# Editing an antibody against a bacterial DUF4160 protein

Charged and greasy side chains lay close together at this site on a bacterial DUF4160 domain-containing protein. Its helices presented lysines and carboxylates among hydrophobic residues, with more nonpolar surface on nearby strands. An antibody Fv had to cover those patches while compensating any charges it pulled out of water.

All structures and outcomes here were computed, with each predicted complex scored at its interface, and none was measured.

Target: MPTVLYISGWRLFFYSNEGSEPIHIHAQKADMECKFWILSEEVDIKEAFSFNLSTSGRKEIRKIIFKNFDLIVDSWNAYFNK

Starting Fv: VH: EVQLVESGGGLVQPGGSLRLSCAASGFDFGDSYIHWVRQAPGKGLEWVASIRVGIGYKSYADSVKGRFTISADTSKNTAYLQMNSLRAEDTAVYYCARDSLLDDDDGNTYEVIDYWGQGTLVTVSS VL: DIQMTQSPSSLSASVGDRVTITCRASQSIYDYLAWYQQKPGKAPKLLIYSASSLASGVPSRFSGSRSGTDFTLTISSLQPEDFATYYCQQDLRRITFGQGTKVEIK

Modelled complex:
């Protein structure tokens, strides 16, 4: 629901009701959807699920998440008061 | 054409304050990622601070955290660096810079600093 | 912070020489590495981004490569206009630069 960033047609966001889950980011562009767990200490991500995510789409969203890693972590902590 | 023009540099005493401006044109400022990078005389480049203008997300180098504040005014297409509690080691040319969205060799979109201003000199000495 | 260790600090070479400059990251930064050229009194200019992608208008004699945390900028045949200082830069987490390599033409 809250949008963290729009970039290159991707919307990166959280659902407001998922604050008890481990830190993650949802992303969508056109009919592609995905969720990635954020491994803060490792500076790494792990795909939780995807839907219609193309090979090129996966490469693109992974680069976007890594470039904006600190923004995502800070946004999660601020939104969920962590 | 993309332009970044820094201003506000000058001579200031230790402990003093100075505000740098970066006037932007030729691109969508409200959707930009703006950085301040400094270079002490005869030394290398040092990142100082960044702001993702559209969402107001700011980050700072440890050397300036608590003393410097980056900000942006979208009505004036201008980014600012407020520098407080200045020290001699803050003496540098201060560049304003902006990310471009470029495609890498694999076709993936990549953000990278591509445009730089001319720089403005800040000298901190008594 | 991610440290970028750049070498050499300076070098002298003749026109036509192959020049190699290296940077080592203190941890994995994937391909989030750029190379900049800076001439005296000028702002830096982007040469290479994403470790190996050539920026627009940059001559093909410039190339970049990666092996793990080691990154290399190569100038295949040095030209007089290549006199400059070169910096690597990571932007995975809070931008950091290498200390620079000054290239002097003999």
């Amino acid at each position: 629901m809250p949008t963290v960033l729009y970039i290159s047609g991707w919307r990166l966001f959280f659902y407001s009701n998922e604050g008890s889950e481990p830190i993650h980011i949802h992303a969508q562009k056109a009919d592609m959807e995905c969720k990635f767990w954020i491994l803060s200490e490792e500076v790494d991500i792990k795909e939780a699920f995807s839907f219609n995510l193309s090979t090129s789409g996966r490469k693109e969203i992974r680069k976007i998440i890594f470039k904006n890693f600190d923004l995502i972590v800070d946004s999660w902590n601020a939104y969920f008061n962590k | 054409e993309v332009q970044l023009v820094e201003s506000g540099g000058g001579l200031v005493q230790p402990g003093g304050s100075l505000r740098l401006s970066c006037a932007a044109s030729g691109f969508d400022f409200g959707d930009s990622y703006i950085h301040w990078v400094r270079q002490a005389p005869g030394k290398g480049l040092e990142w100082v601070a960044s702001i993702r203008v559209g969402i107001g997300y700011k980050s700072y180098a440890d050397s300036v955290k608590g003393r410097f504040t980056i900000s942006a005014d979208t009505s004036k297409n201008t980014a600012y660096l407020q520098m407080n509690s200045l020290r001699a080691e803050d003496t540098a040319v201060y560049y304003c810079a902006r990310d471009s969205l470029l495609d890498d060799d694999d076709g993936n979109t990549y953000e990278v600093i591509d445009y730089w201003g001319q720089g403005t000199l800040v000298t901190v000495s008594s | 912070d991610i440290q970028m260790t750049q070498s050499p600090s300076s070098l002298s070479a003749s026109v036509g020489d192959r020049v190699t400059i290296t940077c080592r990251a203190s941890q994995s930064i994937y391909d989030y590495l750029a190379w900049y050229q800076q001439k005296p009194g000028k702002a830096p200019k982007l040469l290479i981004y994403s470790a190996s992608s050539l920026a627009s208008g940059v001559p093909s004699r410039f190339s970049g490569s990666r092996s793990g945390t080691d990154f290399t900028l190569t100038i295949s045949s040095l030209q007089p206009e290549d006199f400059a200082t070169y910096y690597c830069q990571q932007d995975l987490r809070r931008i950091t630069f290498g200390q620079g390599t000054k290239v002097e033409i003999k």

Numbering is sequential along each chain. Antibody residues carry HC or LC, for heavy or light chain, and unlabelled residues belong to the target. Each variant was built on and compared with the template, the best design up to that point.

Variant 1. LC Asp91→Lys with LC Arg94→Gln, both in CDR-L3, came out far behind in the prediction. LC Asp91 had formed a salt bridge with Lys67, whereas LC Arg94 only grazed Asp70. The variant could not be placed reliably on the target. Putting a positive charge opposite Lys67 was the likelier problem, though neither edit was tested alone.

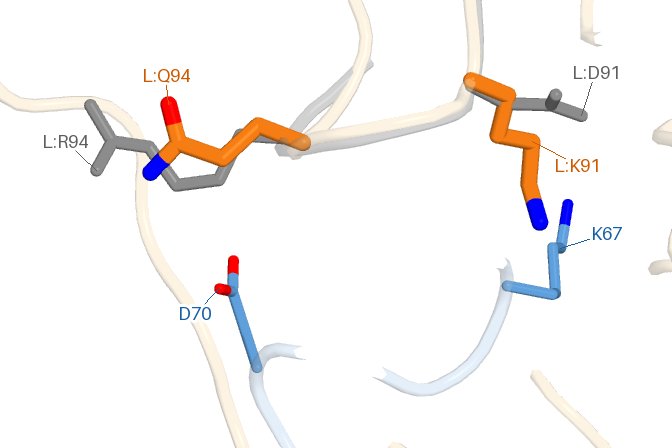
LC Asp91→Lys and LC Arg94→Gln laid onto the template's pose near Lys67 and Asp70, with old side chains gray, new ones orange and target residues blue. The close-ups each come from a single predicted structure, whose polar contacts are dashed; the text counts only contacts that most of the models share.

Variant 2. HC Asp104→Ser in CDR-H3, paired with LC Asp91→Arg, was strongly disfavored by the calculation. The aspartates had bridged to Lys63 and Lys67, respectively, and no dependable pose emerged without them. Again, a cation aimed at a lysine-rich helix may have been repelled.

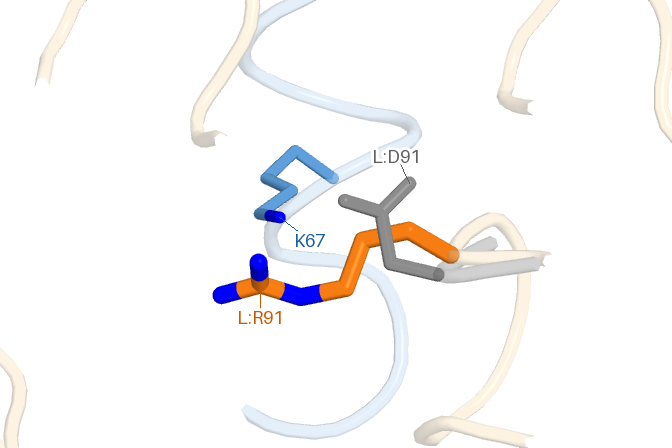
LC Asp91→Arg laid onto the template's pose beside Lys67.

Variant 3. HC Arg52→Ser and LC Arg94→Tyr were far inferior by the score. From CDR-H2, HC Arg52 had rested against Leu5 and hydrogen-bonded to Asn68. Serine was probably too short for either job, although the tyrosine may also have contributed. The binding geometry was left uncertain.

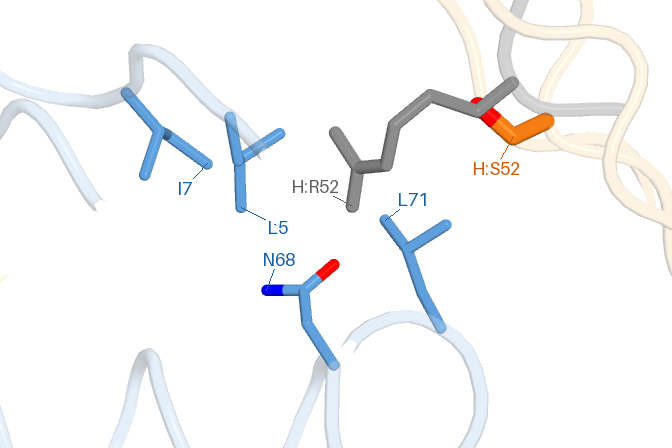
HC Arg52→Ser with Leu5, Ile7, Asn68 and Leu71.

Variant 4. HC Tyr110→Glu, in CDR-H3, came out ahead. The tyrosine had scarcely reached Lys63, but glutamate formed a salt bridge with it, and neighboring HC Thr109 gained a backbone hydrogen bond to Glu60. Trading an underused ring for a complementary charge plausibly explained the gain. This became the template.

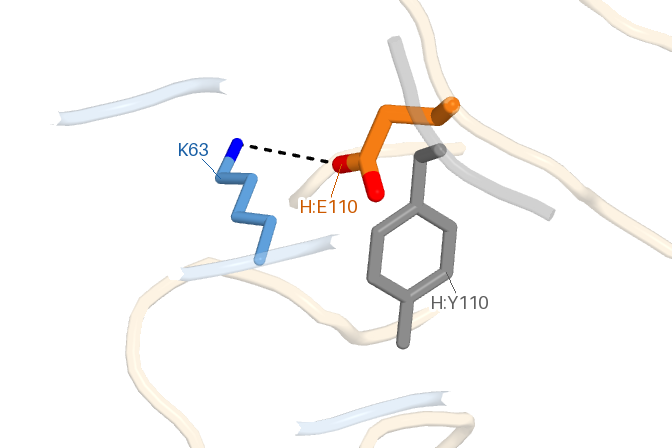
HC Tyr110→Glu beside Lys63.

Variant 5. The calculation heavily disfavored HC Tyr57→Lys. This CDR-H2 tyrosine had packed against Leu71 and Asp74 while hydrogen-bonding to Asp74 and the Asp70 backbone. Lysine yielded no trustworthy pose despite those nearby acids, suggesting that opposite charge could not replace a fitted ring and hydroxyl.

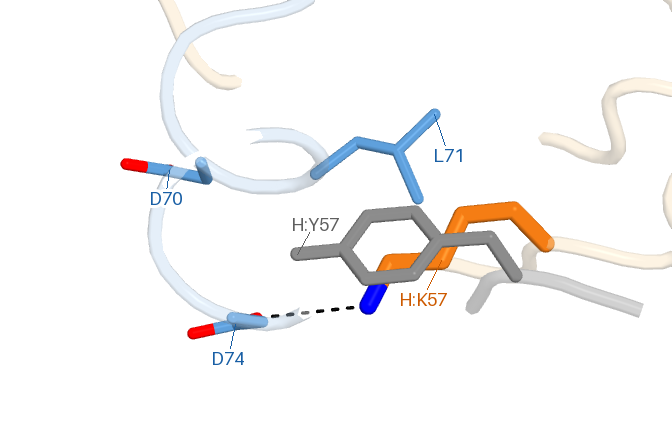
HC Tyr57→Lys with Asp70, Leu71 and Asp74.

Variant 6. HC Ile55→Val, also in CDR-H2, left the score essentially level. Valine lay against Leu71 as isoleucine had, and HC Tyr57 added packing on Asp70. The extra carbon seemed dispensable, but the template kept isoleucine.

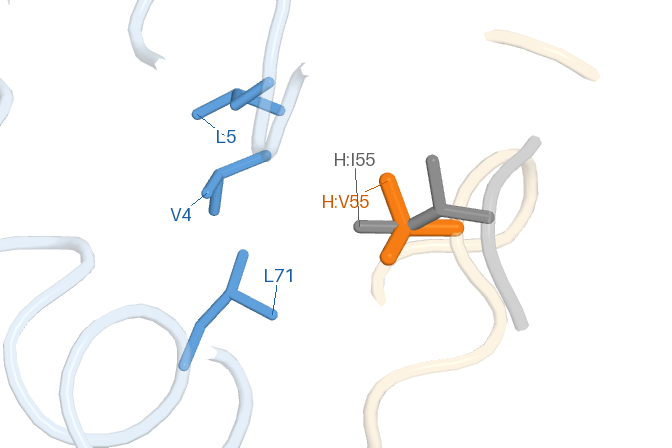
HC Ile55→Val with Val4, Leu5 and Leu71.

Variant 7. HC Tyr57→Arg together with LC Leu92→Arg was inferior by the score. HC Arg57 still touched Leu71 but lacked the tyrosine's hydrogen bonds. In CDR-L3, LC Arg92 preserved leucine's contact with Phe66 and added a salt bridge to Asp44 and a hydrogen bond to the Val43 backbone. Elsewhere, LC Asp31 paired with Lys59 and LC Arg94 with Asp70, while HC Asp104 released Lys63. The new ion pairs apparently did not repay the losses.

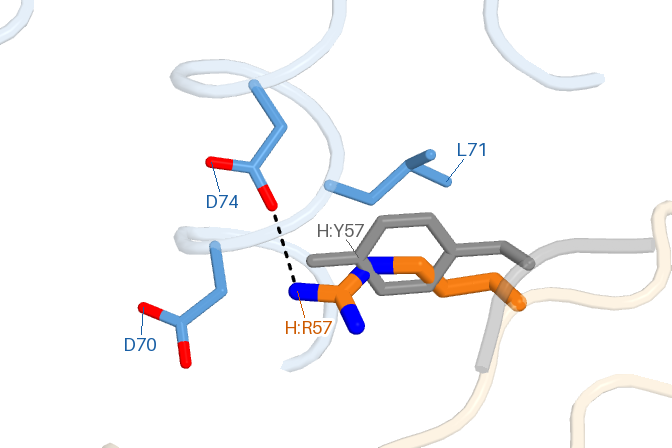
HC Tyr57→Arg with Asp70, Leu71 and Asp74.

Variant 8. LC Leu92→Trp and LC Arg93→Phe were favored by the calculation. Where leucine had met Phe66, tryptophan spanned Phe66 and Lys63, and its backbone hydrogen-bonded to that of Lys67. Phenylalanine gave up arginine's salt bridge with Asp70, kept its Val43 contact and reached Phe69. Broader nonpolar coverage probably helped, though the credit belonged to the pair.

Around them, LC Asp91 replaced HC Asp104 as a partner for Lys63, LC Asp31 bridged to Lys59, and HC Tyr57 bonded to the Leu71 backbone. LC Tyr30 left Phe66, and HC Thr109 lost a hydrogen bond to Glu60 but kept its backbone one. Both edits entered the template.

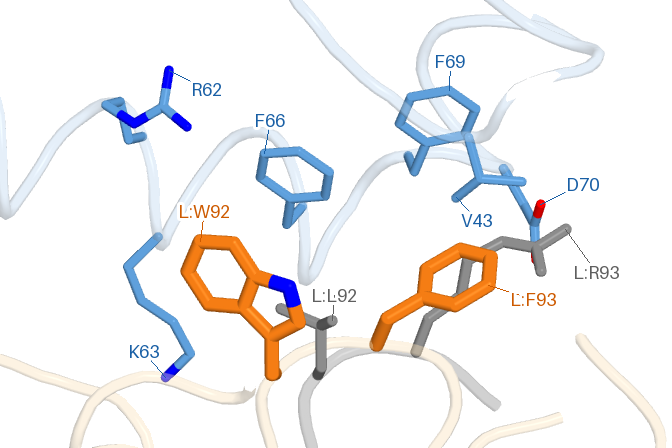
LC Leu92→Trp and LC Arg93→Phe with Val43, Arg62, Lys63, Phe66, Phe69 and Asp70.

Variant 9. HC Tyr57→Phe plus HC Glu111→Asp fell far behind in the prediction, with no settled pose. Phenylalanine lacked the tyrosine's hydrogen-bonding hydroxyl. Aspartate shortened a CDR-H3 residue that had packed against Ile7 and Lys67 and made a backbone hydrogen bond to the latter. Either conservative-looking edit could have spoiled the fit.

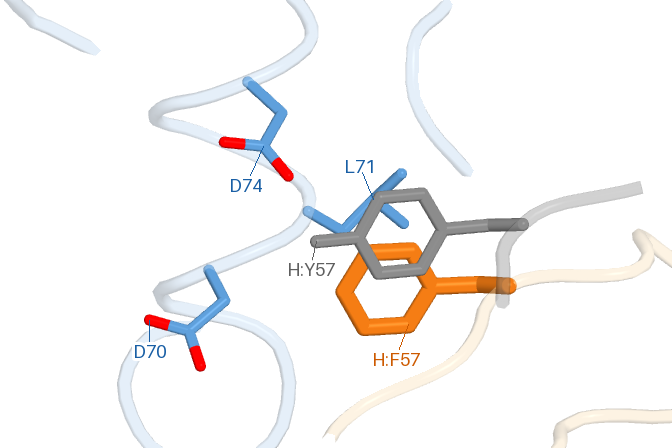
HC Tyr57→Phe with Asp70, Leu71 and Asp74.

Variant 10. Combining HC Tyr57→Leu with LC Tyr32→Arg gave a markedly inferior score. Leucine retained only the Leu71 contact. In CDR-L1, arginine packed on Lys63 as tyrosine had, but brought its positive charge close to Lys67. Lys63 switched from LC Asp91 to LC Asp31, and HC Thr109 lost its backbone bond to Glu60. Missing hydrogen bonds and repulsion probably both hurt.

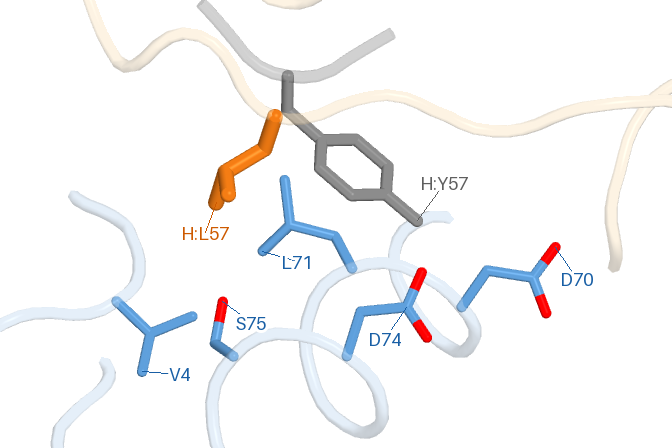
HC Tyr57→Leu with Val4, Asp70, Leu71, Asp74 and Ser75.

Variant 11. HC Gly107→Leu, in CDR-H3, was sharply disfavored. Glycine had made no consistent contact, and leucine merely brushed Glu60. Hydrogen bonds from HC Thr109 to Glu60 and HC Tyr57 to the Leu71 backbone disappeared, as did the LC Asp31 bridge to Lys59. New contacts with Asp70 and the Lys63 backbone did not compensate. The loop may have needed glycine's small size or backbone freedom.

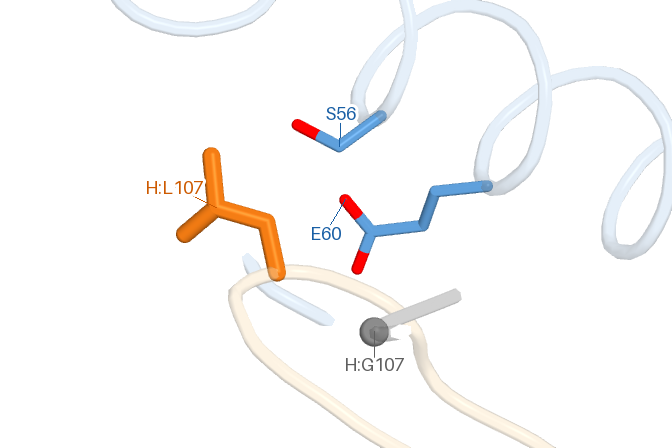
HC Gly107→Leu near Ser56 and Glu60, with the template laid onto the variant's pose.

Variant 12. The prediction put LC Tyr32→Phe with LC Phe93→Ser far behind. LC Phe32 stayed on Lys63 and added Phe66, but serine abandoned Val43 and Phe69 and only skimmed Asp70. LC Trp92 lost its Lys63 packing and its backbone bond to Lys67. Lys63 traded LC Asp91 for HC Asp104 and LC Asp31. A loosened CDR-L3 seemed the likeliest cause, though the edits were not separated.

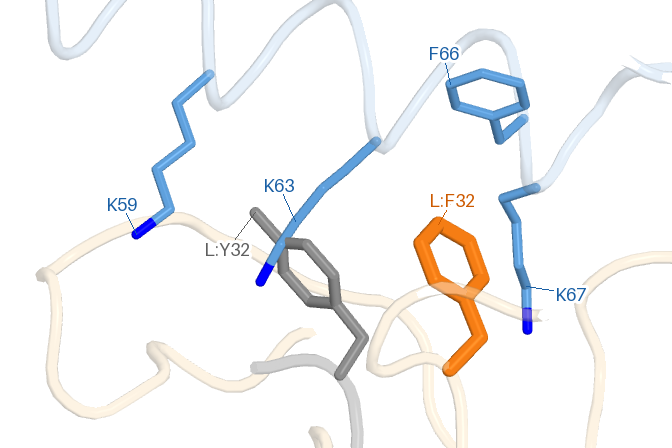
LC Tyr32→Phe with Lys59, Lys63, Phe66 and Lys67.

Variant 13. HC Glu111→Leu and LC Asp31→Leu proved greatly inferior by the score, and no convincing complex formed. The glutamate had sat against Ile7 and Lys67, and the CDR-L1 aspartate had paired with Lys59. Replacing both acids with hydrocarbon presumably left those lysines less well compensated.

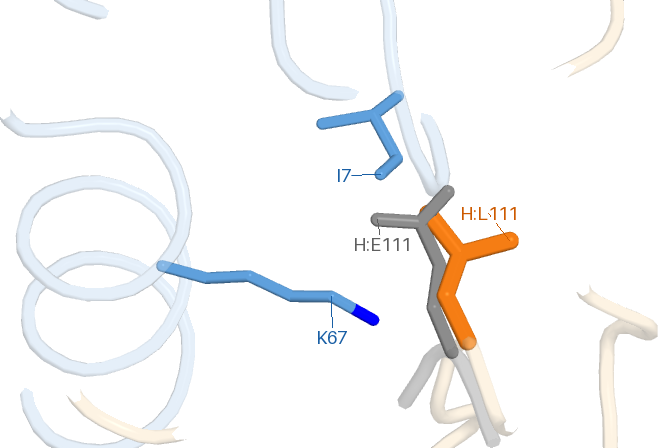
HC Glu111→Leu with Ile7 and Lys67.

Variant 14. HC Leu101→Pro alongside LC Asp91→Ser was strongly disfavored, leaving the pose unresolved. The CDR-H3 leucine had covered Ile7, while the aspartate had bridged both Lys63 and Lys67. Serine could not supply that charge, and proline may also have distorted its loop.

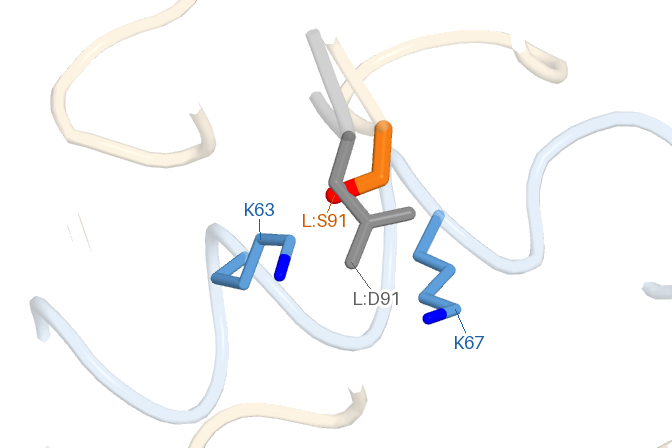
LC Asp91→Ser laid onto the template's pose beside Lys63 and Lys67.

Variant 15. HC Tyr33→Phe with LC Tyr30→Asp was superior by the score. In CDR-H1, phenylalanine packed on Lys67 just as tyrosine had. In CDR-L1, aspartate replaced a marginal contact with Arg62 by a salt bridge to Lys59. HC Asn108 gained a hydrogen bond to Ser56, while the bridges from HC Asp106 to Lys59 and HC Glu110 to Lys63 lapsed. The new acid may have helped, but its share was not isolated. Both edits were kept.

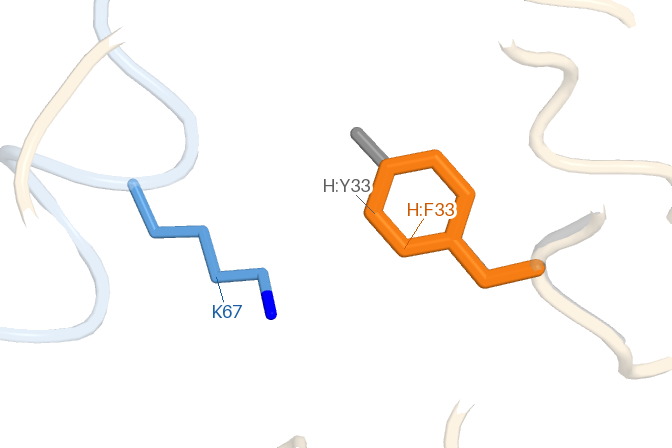
HC Tyr33→Phe beside Lys67.

Variant 15 was the best design overall, far ahead of the start and with a confidently predicted interface. It carried HC Tyr33→Phe, HC Tyr110→Glu, LC Tyr30→Asp, LC Leu92→Trp and LC Arg93→Phe.

Final Fv: VH: EVQLVESGGGLVQPGGSLRLSCAASGFDFGDSFIHWVRQAPGKGLEWVASIRVGIGYKSYADSVKGRFTISADTSKNTAYLQMNSLRAEDTAVYYCARDSLLDDDDGNTEEVIDYWGQGTLVTVSS VL: DIQMTQSPSSLSASVGDRVTITCRASQSIDDYLAWYQQKPGKAPKLLIYSASSLASGVPSRFSGSRSGTDFTLTISSLQPEDFATYYCQQDWFRITFGQGTKVEIK

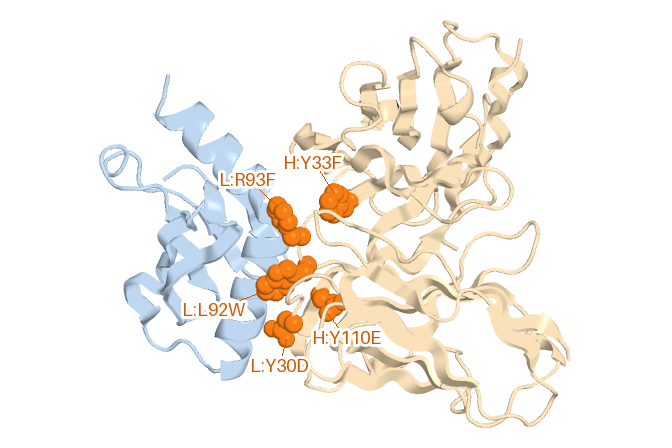
The final complex, with the target pale blue, the antibody pale orange and side chains that differ from the start as orange spheres.

The predictions favored carboxylates facing the target's lysines: LC Asp30 and LC Asp31 at Lys59, LC Asp91 at Lys63 and Lys67, and HC Asp99 at Lys67. HC Glu110 also helped when introduced, although its bridge did not persist. Aromatic rings at LC 92 and LC 93 suited the patch formed by Val43, Phe66 and Phe69. The best design also retained HC Tyr57 against Asp70, Leu71 and Asp74, HC Arg52 at Leu5 and Asn68, and HC Leu101 and HC Glu111 over Ile7. At HC 55, either isoleucine or valine served to cover Leu71.

The calculation argued most directly against lysine at HC 57 and leucine in place of HC Gly107. Paired edits also cautioned against any other replacement of HC Tyr57, removing the acid at LC 91 or HC 111, shrinking LC Phe93, and bringing positive charge near Lys67.